# A helical minibinder against a PhnB-like protein

A tryptophan, set beside a proline in a loop, was the landmark of this site on a PhnB-like domain-containing protein from Actinomycetes. Nearby strands added a largely hydrophobic surface.

Target sequence: MANLNPYLSFRDNAREAMEFYQSVLGGDLDINVFSEYPDMMQDPSEGDLLMHAQLTTPDGLVLMASDTPSSMPYVTPQGFSVSLSGTSAETTRAVWDGLSDGATVTIPLAVAPWGGLFGMLVDRFGVNWMLNGDPA

Starting binder, 85 residues: SNSSEESARREFIRTVAEAGEKDPEILPRLINVMVDLVKEGKMSPEKMREILEEIWDEMKKSGKMSPEELERIRRMFDAALEAVQ

Predicted complex (target, then binder):
Amino acid sequence: MANLNPYLSFRDNAREAMEFYQSVLGGDLDINVFSEYPDMMQDPSEGDLLMHAQLTTPDGLVLMASDTPSSMPYVTPQGFSVSLSGTSAETTRAVWDGLSDGATVTIPLAVAPWGGLFGMLVDRFGVNWMLNGDPA
Amino acid sequence: SNSSEESARREFIRTVAEAGEKDPEILPRLINVMVDLVKEGKMSPEKMREILEEIWDEMKKSGKMSPEELERIRRMFDAALEAVQ
Repeated sequence: MANLNPYLSFRDNAREAMEFYQSVLGGDLDINVFSEYPDMMQDPSEGDLLMHAQLTTPDGLVLMASDTPSSMPYVTPQGFSVSLSGTSAETTRAVWDGLSDGATVTIPLAVAPWGGLFGMLVDRFGVNWMLNGDPA
Repeated sequence: SNSSEESARREFIRTVAEAGEKDPEILPRLINVMVDLVKEGKMSPEKMREILEEIWDEMKKSGKMSPEELERIRRMFDAALEAVQ
């Protein structure tokens, strides 16, 4: 069975980001660090960086991430958003409140003219989010 | 009440217009949400047109955008409305 999900690249703070997303979205967070794969690790001081991380929410949504070793070029990702749609009004508000900690709000969460909740923000890790929740 | 709903609607339009004037890239993202809502039967194409026209009118009224910028946005809105008709 095929899957499709966001995969986020970080310079060196993927653990902090994914633990934050777990605290907001819930679910199981699976982590593998570079020290578990010594053949892939060129700098021993980077052993705690995330080679791979996966958050699986209670509803089965998946978010993946990794850090970028200093031996590799890194460019902050641009031009994309993570969209969460079809959540209940209660869940949408709870996720929004969690994501808002340290965020830059683009469009404050509110009842849109079509009846559902809509909002946009850039979270404290620079990830763009759009929430489009069901009517209350 | 209808007055409260109309006030919330005007505030949403104003907020989106102001955000779009600052960062026009939010407009295609909002449009994609509305297209999905129309395709799912949760909003009519006519309602989508009303919302987009109000946003465009608000942006035009603000005087903060050049005629060229307003025309580009108009074309984007018209293309999206054509796609859902």

All structures and binding effects described here were predicted by computation, and none was measured.

The binder initially met target Trp114 with Phe12 from helix 1, Leu30, Met34 and Leu37 from helix 2, and Met43 from a loop. Each design introduced substitutions into the best binder so far, called the baseline.

## Arginine 29 to serine, valine 33 to leucine

Ser29 and Leu33 together left predicted binding about unchanged. Serine only grazed target Met120 and Met130, where arginine had rested, while leucine added target Trp114 and Met130 to valine's contacts. Loss and gain may have cancelled, and neither substitution was kept.

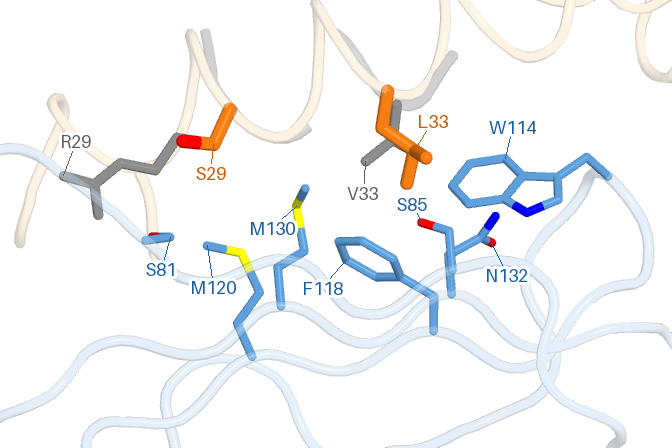
Arginine 29 to serine and valine 33 to leucine, with old side chains gray, new ones orange, and target residues including Trp114, Met120 and Met130 blue. In every panel, a dashed line is a polar contact in that particular model; only those that persist from model to model count as bonds in the text.

## Lysine 47 to leucine

Leu47, in helix 3, was predicted to boost binding and entered the baseline. Lysine had only brushed target Pro113, whereas leucine lay against target Trp114. A nonpolar side chain plausibly suited the edge of this hydrophobic loop.

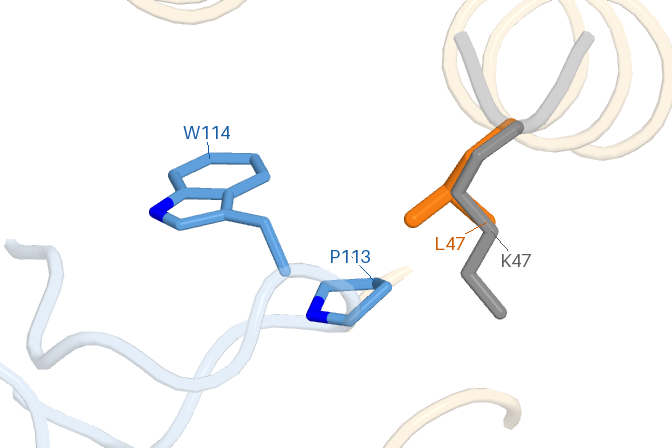
Lysine 47 to leucine, beside target Pro113 and Trp114.

## Threonine 15 to serine, leucine 37 to alanine

The design with Ser15 and Ala37 outperformed the baseline in silico and replaced it. Serine largely gave up threonine's contact with target Ile107, while alanine retained leucine's with target Trp114. Binder Ala19 and Val33 gained target Thr106 and Trp114, respectively, though some other contacts lapsed. Smaller side chains may have let the helices settle differently, but neither substitution was tested alone.

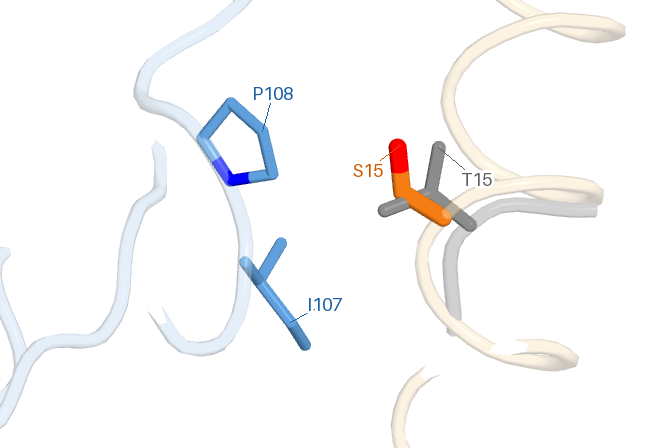
Threonine 15 to serine, beside target Ile107 and Pro108.

## Valine 33 to serine

Ser33 was expected to hurt binding and was dropped. Valine had spanned target Trp114, Phe118 and Met130, but serine reached only the tryptophan. A small hydroxyl-bearing side chain was probably a poor match for such oily surroundings.

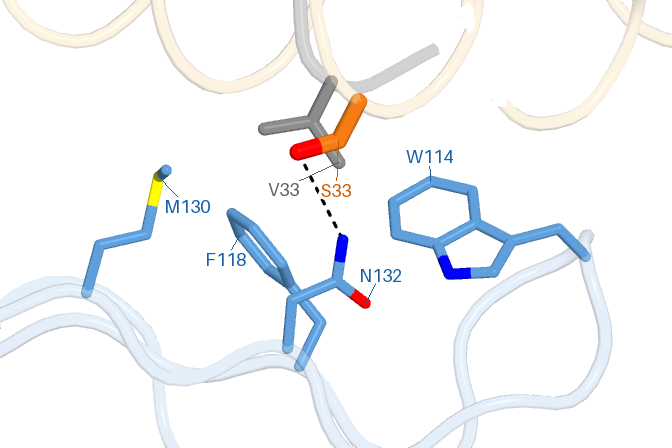
Valine 33 to serine, among target Trp114, Phe118 and Met130.

## Phenylalanine 12 to valine

The predicted effect of Val12 was strongly negative, so phenylalanine stayed. Its ring had covered target Ala112, Pro113 and Trp114, of which valine retained only the proline. Aromatic faces pair well with proline and tryptophan rings, and valine apparently offered too little surface.

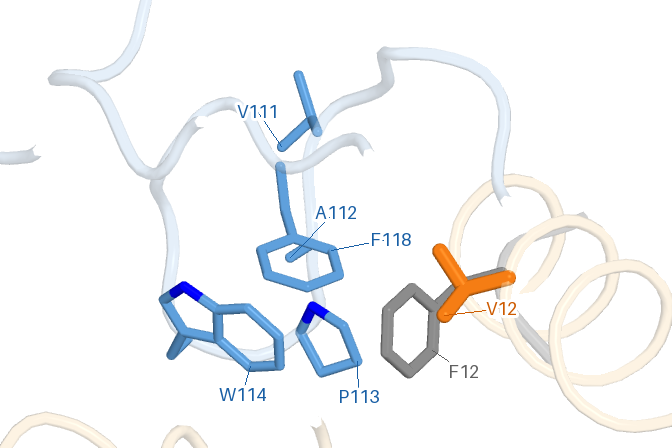
Phenylalanine 12 to valine, against target Ala112, Pro113 and Trp114.

## Valine 16 to isoleucine, leucine 30 to isoleucine

With Ile16 and Ile30, the design roughly matched the baseline in silico and was not adopted. Ile16 firmed up a marginal contact with target Ile107, and position 30 extended from target Phe118 to Ile107 and Met120. Additional hydrophobic contact brought no evident advantage.

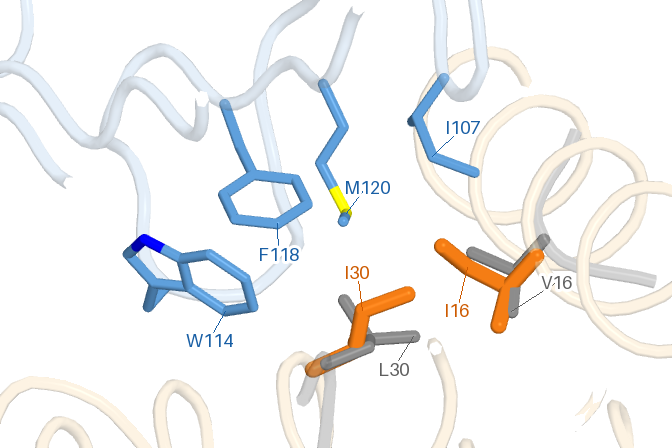
Valine 16 to isoleucine and leucine 30 to isoleucine, near target Ile107, Phe118 and Met120.

## Alanine 19 to glutamate

Glu19, in helix 1, was predicted to diminish binding and was discarded. Both side chains met target Thr106, so the contacts did not explain the loss. Added bulk or a partly buried charge may have been responsible.

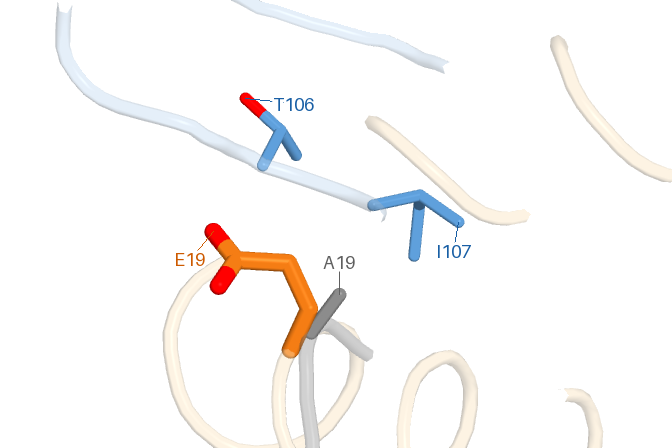
Alanine 19 to glutamate, beside target Thr106 and Ile107.

## Alanine 8 to glutamine, leucine 30 to valine

Gln8 and Val30 were jointly expected to help binding, and both were carried forward. From helix 1, glutamine leaned against target Val111, which alanine had scarcely reached. Valine preserved leucine's contact with target Phe118. The longer reach at position 8 was a possible cause, although the contributions could not be separated.

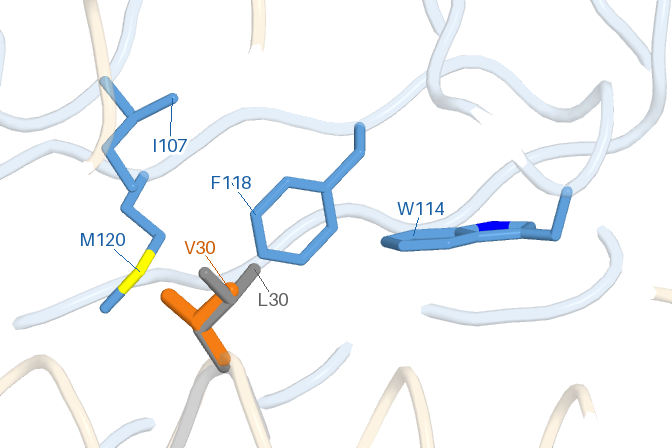
Leucine 30 to valine, near target Ile107, Trp114 and Phe118.

## Glutamine 8 to valine

The predicted effect of Val8 was neutral, and glutamine remained. Valine kept the contact with target Val111 and added Ala112 and Pro113. The tie suggested that glutamine's amide was not essential.

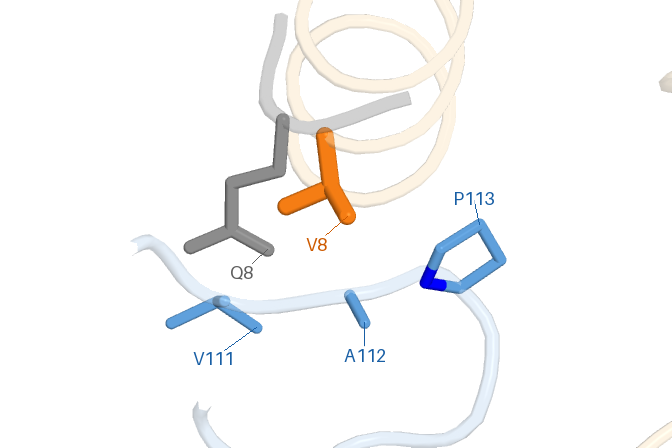
Glutamine 8 to valine, alongside target Val111, Ala112 and Pro113.

## Alanine 19 to glutamine, arginine 29 to tyrosine

Carrying Gln19 and Tyr29, this design underperformed in silico and was set aside. Glutamine kept alanine's contacts with target Thr106 and Ile107. Tyrosine exchanged the hydrogen bond that arginine now made to target Ser81 for one to the Gly79 backbone, and also touched Met120. Either substitution could have been costly, though the earlier glutamate result hinted at limited room around position 19.

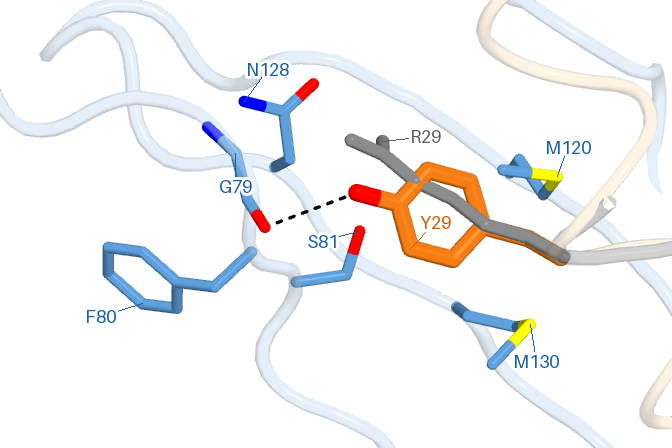
Arginine 29 to tyrosine, near target Gly79, Ser81 and Met120.

## Valine 33 to alanine

Ala33 made little difference to predicted binding, and valine was retained. Alanine lost target Met130 but held Trp114 and Phe118. Since it is close to serine in size, the earlier serine penalty probably reflected polarity more than lost bulk.

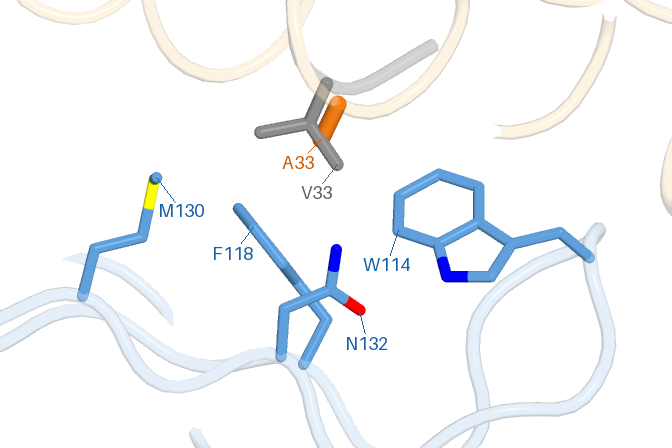
Valine 33 to alanine, among target Trp114, Phe118 and Met130.

## Arginine 29 to histidine, valine 30 to lysine

His29 with Lys30 was predicted to diminish binding severely, and the baseline stood. Arginine had hydrogen-bonded to target Ser81 and valine had adjoined Phe118, but the new complex could not be modelled reliably. A lysine charge facing the hydrophobic strands was a plausible but unisolated cause.

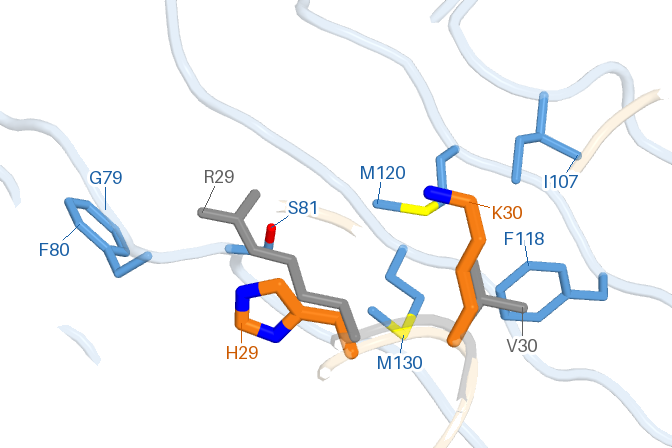
Arginine 29 to histidine and valine 30 to lysine, with target Ser81, Phe118 and Met120.

## Phenylalanine 12 to methionine, isoleucine 51 to tryptophan

Met12 and Trp51 had a negative predicted effect and were not kept. Methionine touched target Ala110 and Ala112, forfeiting phenylalanine's contacts with Pro113 and Trp114. In helix 3, tryptophan met target Pro113 just as isoleucine had. Losing the ring at position 12 seemed the likelier cause.

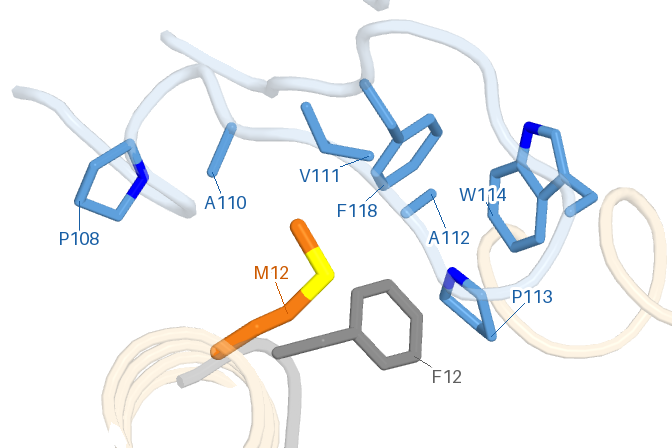
Phenylalanine 12 to methionine, near target Ala110, Ala112, Pro113 and Trp114.

## Valine 16 to isoleucine, methionine 43 to threonine

The pairing of Ile16 and Thr43 was expected to hurt binding and went no further. Isoleucine again drew closer to target Ile107, while threonine kept target Trp114 but lost methionine's contact with Pro113. Because Ile16 had been tolerated in another pairing, suspicion fell on the shorter, more polar threonine.

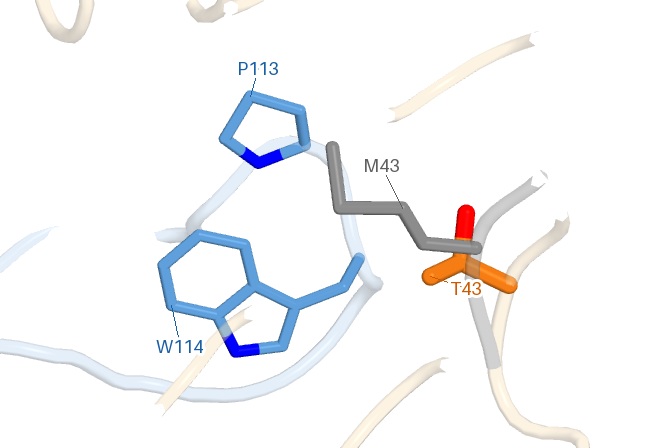
Methionine 43 to threonine, beside target Pro113 and Trp114.

## Leucine 47 to glutamate

In silico, the Glu47 design was level with the baseline, which kept leucine. By this stage leucine only skimmed target Pro113, and glutamate found no lasting partner. The position had apparently become peripheral enough to accept a charge.

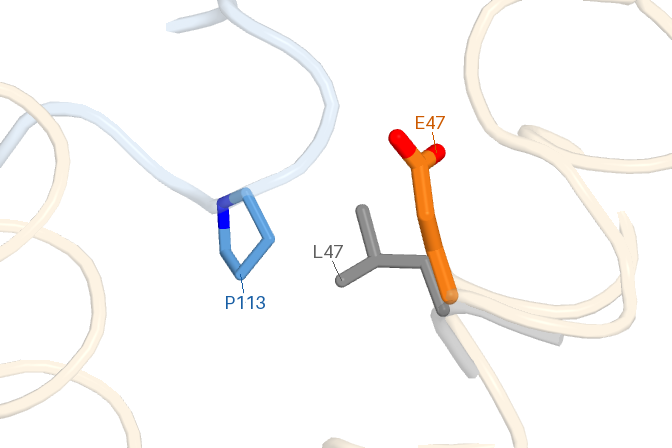
Leucine 47 to glutamate, near target Pro113.

## Methionine 34 to isoleucine

Ile34 was expected neither to help nor to hurt, so methionine stayed. Both rested against target Trp114, suggesting that this helix 2 position accepted more than one hydrophobic shape.

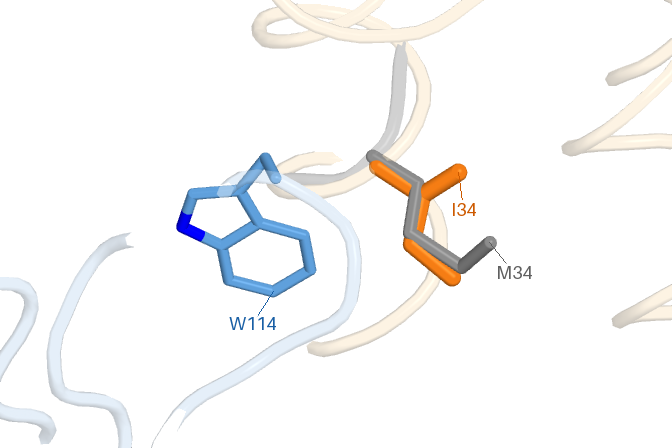
Methionine 34 to isoleucine, against target Trp114.

## Phenylalanine 12 to isoleucine, leucine 47 to phenylalanine

The design bearing Ile12 and Phe47 underperformed by a wide margin in silico and was discarded. Isoleucine kept target Ala112 and Pro113 but traded Trp114 for Phe118. Binder Phe47 met target Pro113 more fully than leucine had. As with valine and methionine, position 12 had lost the tryptophan, the probable source of the penalty.

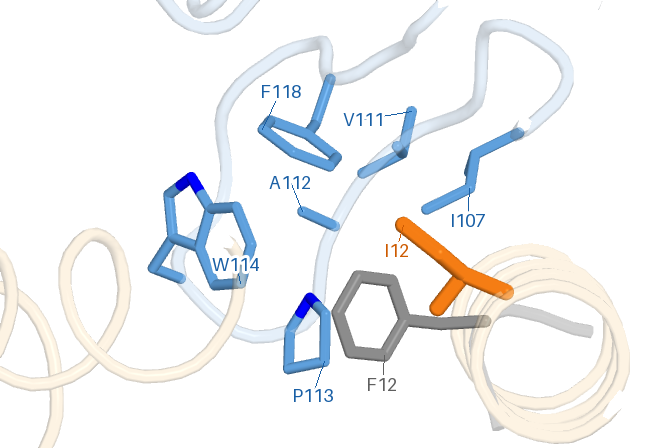
Phenylalanine 12 to isoleucine, among target Ala112, Pro113, Trp114 and Phe118.

## Glutamine 8 to asparagine, valine 33 to isoleucine

Predicted binding held steady with Asn8 and Ile33, and neither was adopted. Asparagine still met target Val111, and isoleucine still spanned target Trp114, Phe118 and Met130. Both substitutions conserved the existing chemistry, which likely explained the tie.

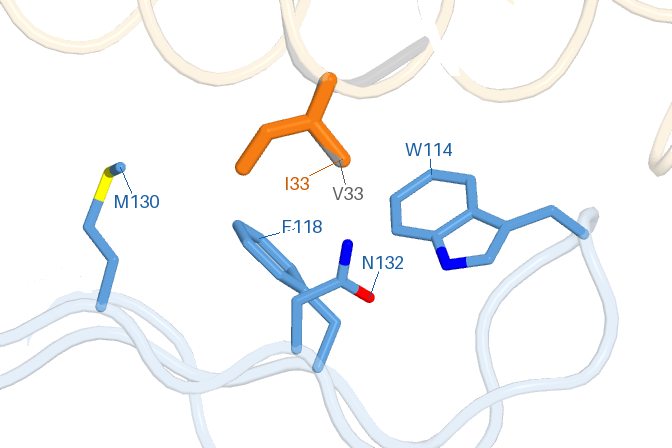
Valine 33 to isoleucine, among target Trp114, Phe118 and Met130.

## The resulting binder

The best design combined alanine 8 to glutamine, threonine 15 to serine, leucine 30 to valine, leucine 37 to alanine and lysine 47 to leucine. It far outperformed the starting binder in silico, and its interface was modelled with confidence.

Final sequence: SNSSEESQRREFIRSVAEAGEKDPEILPRVINVMVDAVKEGKMSPELMREILEEIWDEMKKSGKMSPEELERIRRMFDAALEAVQ

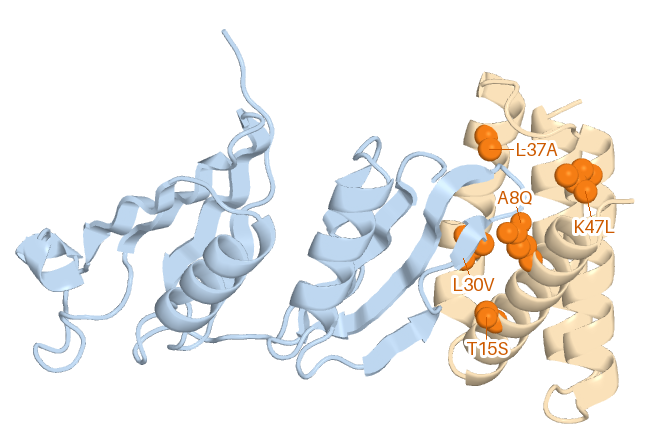
The final complex, with the target pale blue, the binder pale orange and side chains that differ from the start as orange spheres.

## What the target asked of a binder

The predictions favored a hydrophobic enclosure around target Pro113 and Trp114, built from binder positions 12, 33, 34, 37, 43 and 51. Phenylalanine at 12 was the clearest preference, as every design lacking it fared worse. Positions 33 and 34 accepted varied nonpolar side chains, while 43 appeared to suit methionine's reach.

Facing the target's strands, the favored binder had alanine at 19, a compact hydrophobe at 30, Ile26 against target Met120 and a side chain at 8 long enough to reach target Val111. Binder Arg29 added a hydrogen bond to target Ser81, though it was never shown to be essential. Small residues at 15 and 37 were favored as a pair, and leucine at 47 helped early but later seemed dispensable.

The predictions argued against an aliphatic residue at 12, serine at 33, larger polar residues at 19 and, more tentatively, a charge at 30 or a short polar residue at 43.